Editing a minibinder against a bacterial DUF4242 protein

A valine sits out on a loop of a bacterial DUF4242 domain-containing protein, with a serine and an alanine just before it and an aspartate just after. That loop and the strand that follows it formed the middle of the site for an 89-residue helical minibinder. All structures and outcomes described here were computed, and none was measured in the lab.

The target sequence: MAKFLVVHPVGKELTLEKATPVAKAVKAGSAVDAYWVRSWYAREEGKLYCEWDGEDAESVRQVLTEAAPDFPTEGVYKIEMMFSSEDFR

The starting binder: SNQAAVLLSLSEEELRERVEEYVEMLRRFAERQGYESPEEAEAALKKFLAKLGIERYPEEDVRELARAIFGESPEAPELFLRFVRKYAQ

Co-folded model of the target and the binder:
């Protein structure tokens, strides 16, 4: 399993009401080999950033295509390294 | 998909390592989904097996495998390895 960052250009008008049905569909459509973990919405940038666990980018894209076919996707990026400030005491 | 054929081409050691990873992935997935019933966990296993190209097997055997995986049996990797050898086509 690897970590992926997925970027969605959703615009500045995303609301919880609009996001909830898509989030529920993505949670329900998550699989053993591609699982949506959490998201961050940056309103001023109009972008939604999603953390995934996945076997590969294709597995992540397949869940997105099936569960959220109308949700725009800018990219699916494999995360090779992650750093935490807690690791540098 | 030829994933079943790839699994059958692996050495004993490689297949054992791969199956140990699958057991861990399945257990983590069930925990994250919050499954409380054996039926939900078994369905997740069946869906994953289908992605591997393993779709034909007796129901008793997949139920036994699910019980071993999700009951945290130390025998689960060995049972899964036998399952793959027997039912991958």
């Amino acid at each position: 399993m690897a970590k992926f960052l997925v970027v969605h250009p959703v615009g500045k008008e995303l609301t919880l009401e609009k996001a909830t049905p898509v989030a529920k569909a993505v949670k329900a459509g998550s699989a053993v080999d591609a699982y949506w973990v959490r998201s961050w919405y940056a309103r001023e940038e109009g972008k939604l950033y999603c953390e995934w666990d996945g076997e590969d980018a294709e597995s992540v894209r397949q869940v997105l295509t099936e569960a959220a076919p109308d949700f725009p996707t800018e990219g699916v990026y494999k995360i090779e390294m992650m750093f935490s400030s807690e690791d540098f005491r | 998909s030829n994933q079943a054929a790839v699994l059958l081409s692996l050495s004993e050691e490689e297949l054992r390592e791969r199956v140990e990873e699958y057991v861990e992935m399945l257990r983590r997935f069930a925990e994250r989904q919050g499954y409380e019933s054996p039926e939900e966990a078994e369905a997740a296993l069946k869906k994953f097996l289908a992605k591997l190209g393993i779709e034909r097997y007796p129901e008793e055997d997949v139920r036994e495998l699910a019980r071993a995986i999700f009951g945290e049996s130390p025998e689960a990797p060995e049972l899964f390895l036998r399952f793959v050898r027997k039912y991958a086509q």

At the start, the binder's M25, L26 and F29 on helix 2, together with F48 on helix 3, surrounded that valine, the target's V32. The binder's F29, R32 and Q33 lay against the target's Y35. Salt bridges ran from the binder's R28 and R32 to the target's D53, and from the binder's K51 to the target's D33. In each round, a script edited the best design so far, called the parent, and the result was compared with that parent. Edits always refer to binder residues.

Round 1. A30I improved predicted binding and was carried forward. Neither the alanine nor the isoleucine at this helix 2 position made a lasting contact with the target, so the contacts do not explain the gain. The larger hydrophobic side chain may have helped the binder's own packing next to F29.

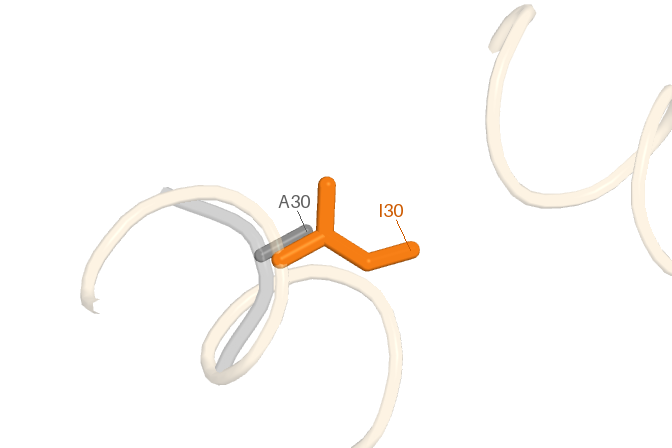
A30I, with no target residue near enough to draw; in the close-ups, the old side chain is gray, the new one orange and target residues blue. Only one of the repeated predictions is pictured each time, with dashes for its possible hydrogen bonds; the discussion ignores those that don't recur across predictions.

Round 2. F29I ranked far lower, and the parent stayed. The phenylalanine on helix 2 had stretched across the target's S30, A31, V32 and Y35, whereas the isoleucine variant could not be placed reliably on the target. Isoleucine is hydrophobic too, but it is shorter and branches near the backbone, so it probably could not stand in for a broad, flat ring.

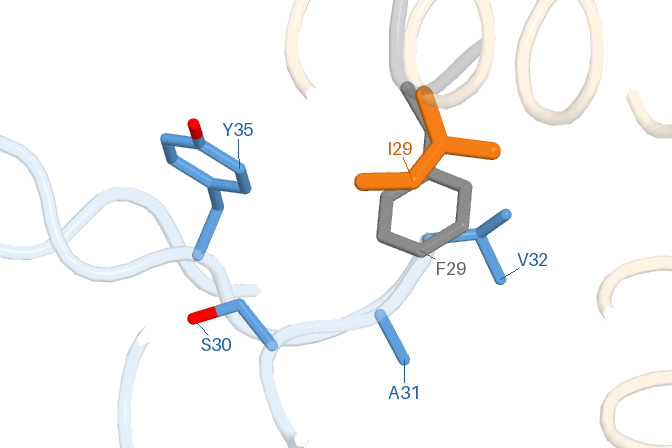
F29I with the target's S30, A31, V32 and Y35.

Round 3. R32K+K51Q was strongly disfavored by the calculation and was dropped. The binder's R32 had formed backbone hydrogen bonds with the target's K27 and Y35 and a salt bridge with D53. Lysine still lay against Y35 but lost those bonds and sat near the like charge of the target's R38. On helix 3, glutamine gave up K51's salt bridge and only grazed the target's A31 and D33. The binder's Q33 also came off Y35. Either edit could have caused the decline.

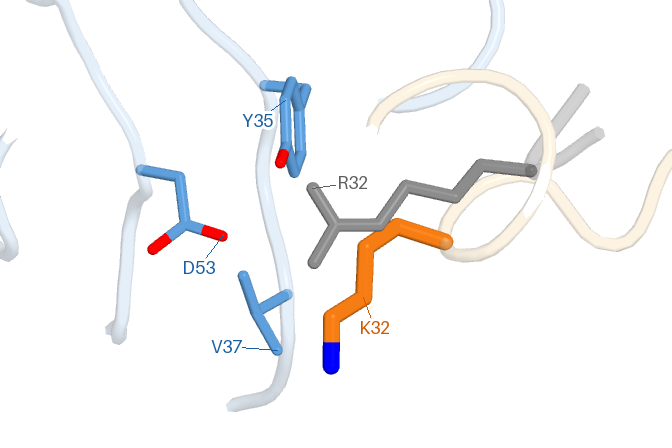
R32K with the target's Y35, V37 and D53.

Round 4. With E21R+F29V, predicted binding was much weaker, so neither edit was kept. On helix 2, arginine turned a likely repulsion from the target's E55 into a salt bridge. Valine, however, reached only the target's V32 and Y35, leaving S30 and A31 behind. The binder's Q33 gained a hydrogen bond to the S30 backbone, while its R32 lost the bond with the target's K27. Given round 2, the missing ring is the likelier cause, though E21R was never tested alone.

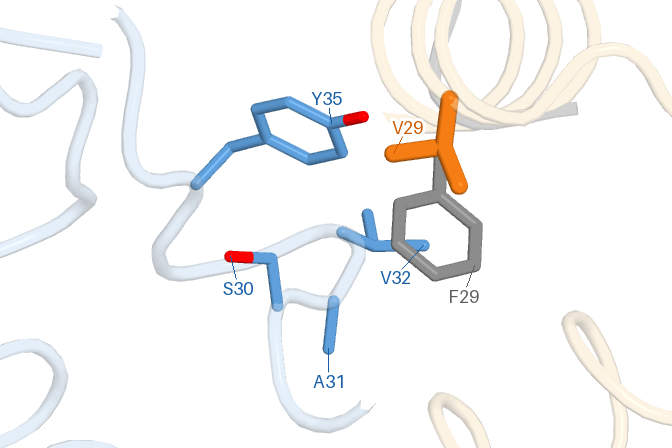
F29V with the target's S30, A31, V32 and Y35.

Round 5. F48P ranked worse and was set aside. Proline still touched the target's V32, as phenylalanine had, but the binder's M25 lost contact with the target's E55, and F29 with S30. Proline lacks the amide hydrogen that a helix uses for bonding, so it may have distorted helix 3 and disturbed the neighboring helix.

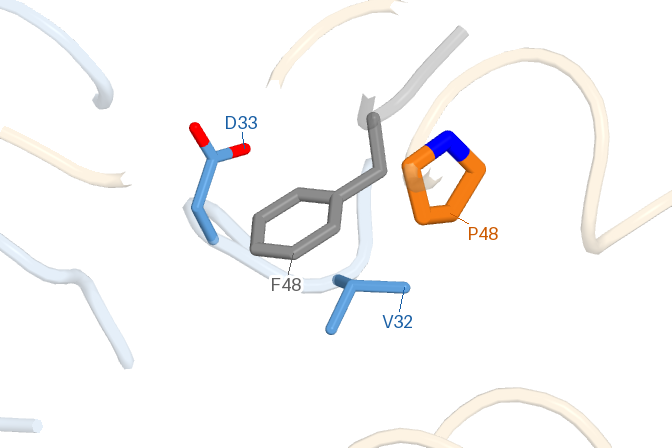
F48P with the target's V32 and D33.

Round 6. K51R left predicted binding essentially unchanged, and the parent kept its lysine. Arginine preserved the contact and salt bridge with the target's D33, and it also reached A31 and hydrogen bonded to the backbone of S59. Either positive side chain seemed to serve here, and the extra contacts brought no clear advantage.

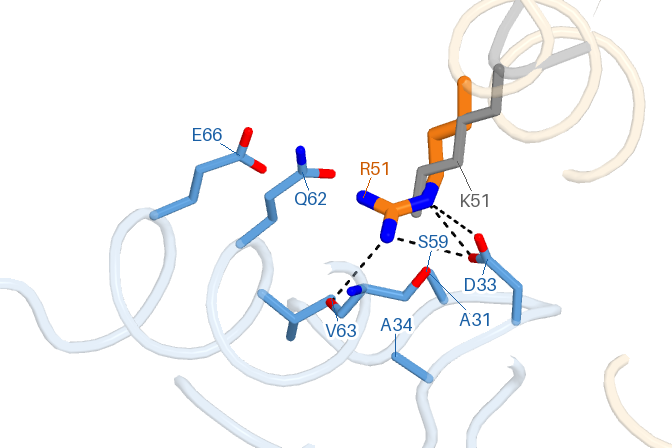
K51R with the target's A31, D33, A34, S59, Q62, V63 and E66.

Round 7. L26H+K47R ranked higher and became the parent. Histidine on helix 2 rested against the target's V32 just as leucine had, showing that a more polar ring could fit beside the valine. On helix 3, neither lysine nor arginine held a persistent contact with the target. The contacts offer no reason for the gain, and neither edit can be credited separately.

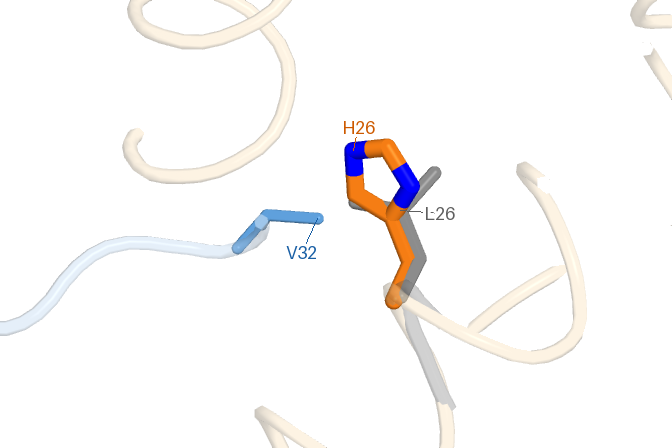
L26H with the target's V32.

Round 8. Q3K+R32H gave stronger predicted binding, and both edits were kept. Position 3, on helix 1, had no stable target contact before or after. Histidine at 32 gave up arginine's salt bridge with the target's D53 and its backbone hydrogen bonds, but it also removed a positive charge from beside the target's own K3. It lay along the target's Y35 and V37 and hydrogen bonded to the W36 backbone, a plausible fit for a compact polar ring against a strand. The binder's Q33 left Y35, while the R47 inherited from round 7 now bonded to the backbone of the target's G29 and S30. The contacts point toward R32H, but it was not isolated.

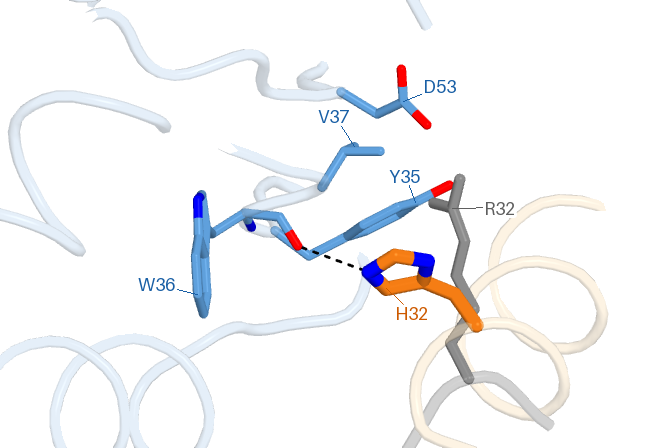
R32H with the target's Y35, W36, V37 and D53.

Round 9. R18Y greatly reduced predicted binding and was discarded. The arginine on helix 2 had made no regular contact with the target, and tyrosine only brushed the target's E55. So small a change in contacts does not account for the loss. Arginine may have mattered for the binder's own structure or for longer-range attraction to nearby acidic residues.

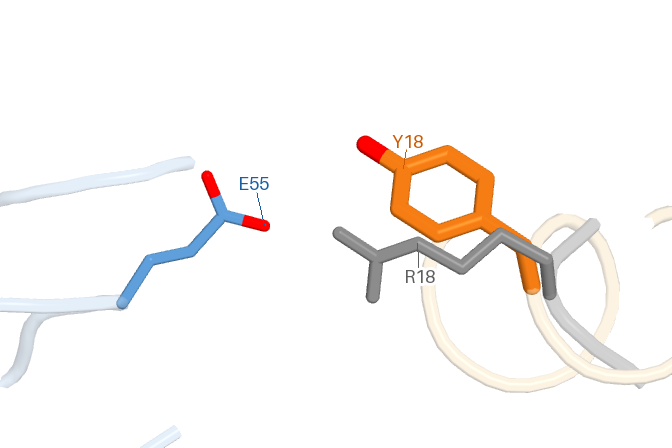
R18Y with the target's E55.

Round 10. F29Q+F48V ranked far worse and was not kept. Glutamine replaced the ring's broad coverage with a hydrogen bond to the backbone of the target's S30, while valine at 48 still met the target's V32 but no longer D33. The binder shifted on the target: M25 lost D33 and E55, H26 lost V32, and the binder's K3 moved in to form a salt bridge with D33 and a hydrogen bond with S59. Removing both rings probably undid the pocket around the valine.

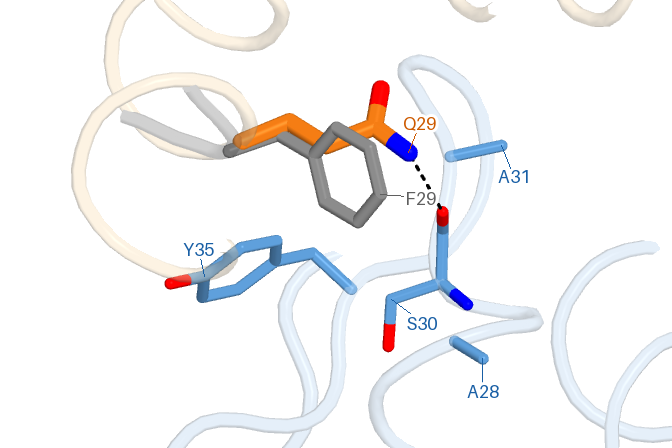
F29Q with the target's A28, S30, A31 and Y35, with the old binder superimposed on the new pose.

Round 11. The calculation heavily disfavored R18K+Q33P, leaving the parent in place. No trustworthy binding arrangement emerged for this variant. In the parent, R18 had no consistent target contact, while the binder's Q33 hydrogen bonded to both the side chain and the backbone of the target's K27. Proline cannot make those bonds and could disrupt helix 2. Still, round 9 showed that position 18 was sensitive, so even the mild lysine swap may have contributed.

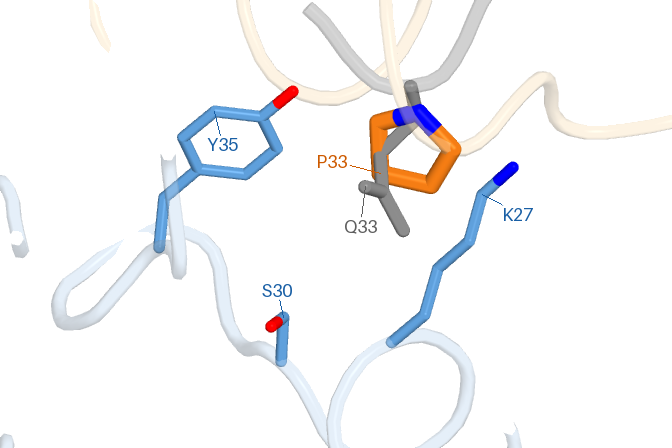
Q33P with the target's K27, S30 and Y35.

Round 12. Predicted binding fell sharply with F29L+K51R, and the pair was dropped. Leucine retained the target's A31, V32 and Y35 but missed S30. Arginine formed salt bridges with the target's D33 and E66, bonded to the S59 backbone and leaned against Q62. Meanwhile, the binder's Q33 and R47 lost their bonds to the backbone of the target's K27 and G29, respectively. Since K51R had been neutral in an earlier parent, F29L is the main suspect.

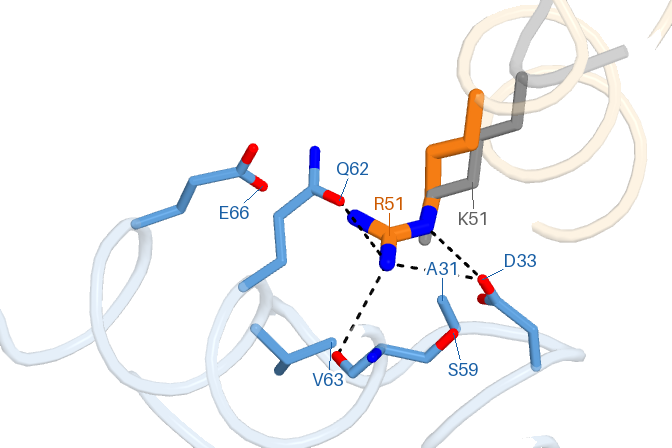
K51R with the target's A31, D33, S59, Q62, V63 and E66.

Round 13. M25F ranked much lower and was abandoned. Methionine on helix 2 had touched the target's M1, V32, D33 and E55, but phenylalanine kept only M1. The binder's Q33 traded its hydrogen bond with the side chain of the target's K27 for simple contact, and R47 lost its bonds to the G29 and S30 backbone. A flexible chain can follow an uneven surface, and the rigid ring apparently could not settle into the same space.

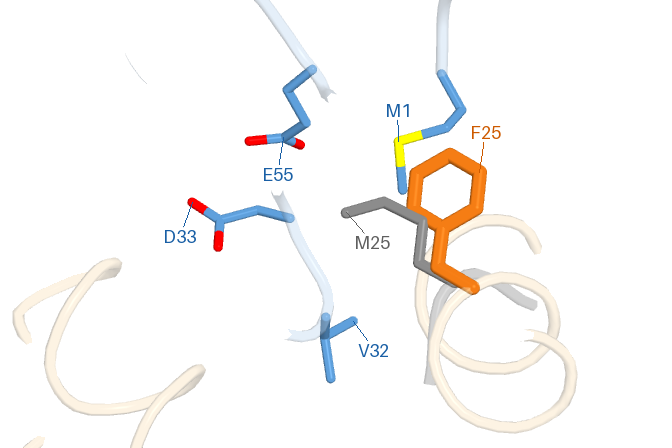
M25F with the target's M1, V32, D33 and E55.

Round 14. F48H+K51R was favored by the calculation and became the parent. Histidine preserved phenylalanine's contacts with the target's V32 and D33. Arginine kept the D33 salt bridge and added A31 and the S59 backbone bond, as in round 6, and the binder's K3 gained a hydrogen bond to the target's S59. A polar ring may suit a spot that borders both a valine and an aspartate. The earlier neutral result for K51R hints that F48H mattered, but the parent had changed since then and the edits may have worked together.

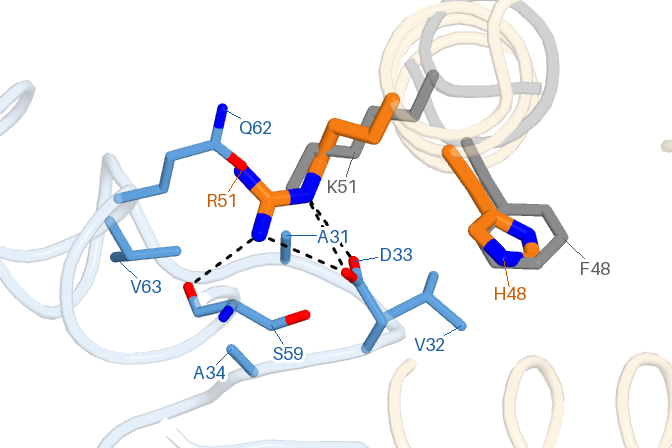
F48H+K51R with the target's A31, V32, D33, A34, S59, Q62 and V63.

Round 15. Q33D made predicted binding far weaker and was left out. The new aspartate formed a salt bridge with the target's K27 in place of glutamine's hydrogen bonds to its side chain and backbone. The binder's H32 lost the target's W36 and V37, and M25 lost E55. Farther back along helix 2, the binder's E21 bonded to the target's M1 backbone and Y22 engaged E55. The shorter side chain may have changed how the helix sat, at a cost the salt bridge could not repay.

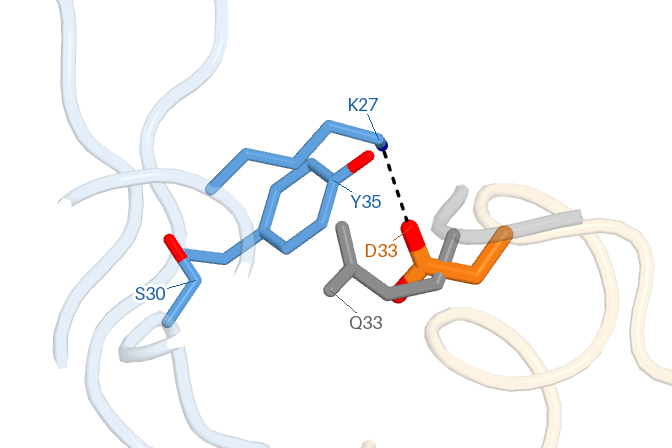
Q33D with the target's K27, S30 and Y35.

Round 16. F29S ranked far below the parent, which was retained. Of the patch that phenylalanine had covered, serine made only glancing contact with the target's V32. Again the binder's H32 lost the target's W36 and V37, and M25 lost E55. The binder's R18 and Y22 picked up E55, but these peripheral gains evidently did not make up for the uncovered center.

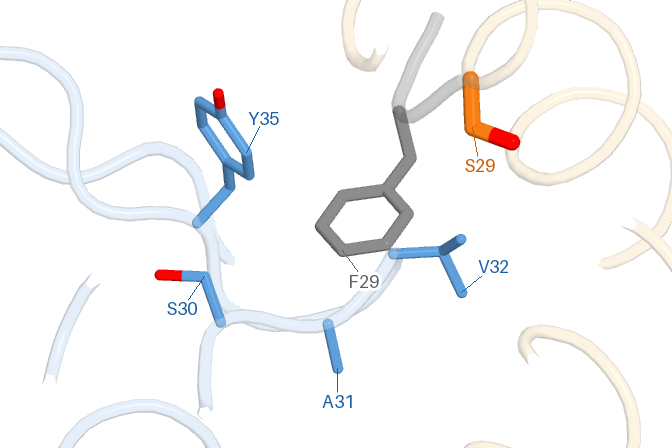
F29S with the target's S30, A31, V32 and Y35.

Round 17. R47G+R51N reduced predicted binding and was not adopted. R47 had hydrogen bonded to the backbone of the target's A28, G29 and S30, and glycine kept none of that. Asparagine at 51 offered a hydrogen bond to the target's D33 but lost the salt bridge, the A31 contact and the S59 backbone bond. The binder's K3 also let go of S59. Lost reach, lost charge and glycine's tendency to loosen a helix could all have played a part.

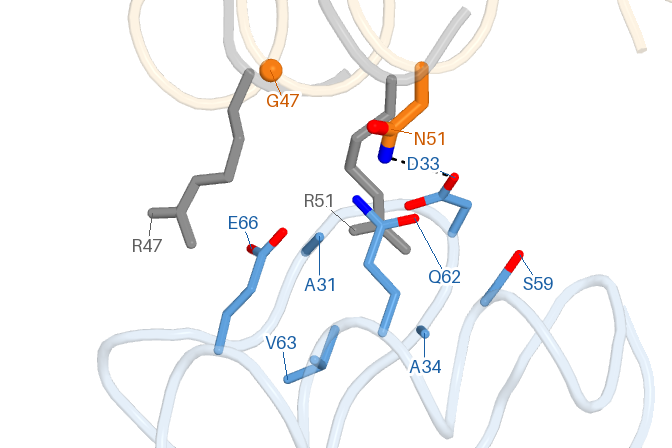
R47G+R51N with the target's A31, D33, A34, S59, Q62, V63 and E66.

The best design overall came from round 14 and carried Q3K+L26H+A30I+R32H+K47R+F48H+K51R. It ranked far better than the starting binder, and its interface was predicted with confidence.

The final sequence: SNKAAVLLSLSEEELRERVEEYVEMHRRFIEHQGYESPEEAEAALKRHLARLGIERYPEEDVRELARAIFGESPEAPELFLRFVRKYAQ

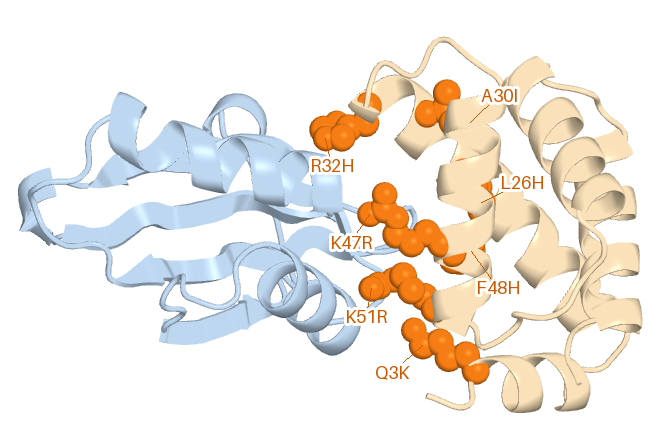
The whole final complex, with the target in pale blue, the binder in pale orange and side chains that differ from the start as orange spheres.

For this target, the predictions favor a binder that closely surrounds the V32 loop. The clearest preference was for phenylalanine at binder position 29, spanning the target's S30, A31, V32 and Y35, since every variant that replaced it ranked far worse. Flexible methionine was preferred to phenylalanine at 25. Histidines at 26 and 48 fitted beside the valine, and histidine at 32 suited the target's strand from Y35 to V37, although each arrived with a second edit.

Around that center, the predictions favor long polar side chains that can reach the target's backbone: glutamine at binder position 33 for K27, arginine at 47 for A28 through S30, and a positive residue at 51, where lysine or arginine paired with the target's D33. In the final model, the binder's K3 also formed a salt bridge with the target's D56 and a hydrogen bond with S59. Isoleucine at 30 and arginine at 18 were favored without steady target contacts. The calculations argue against prolines in the contacting helices, short neutral replacements at 47 and 51, and new salt bridges that come at the expense of the fit over the loop and strand.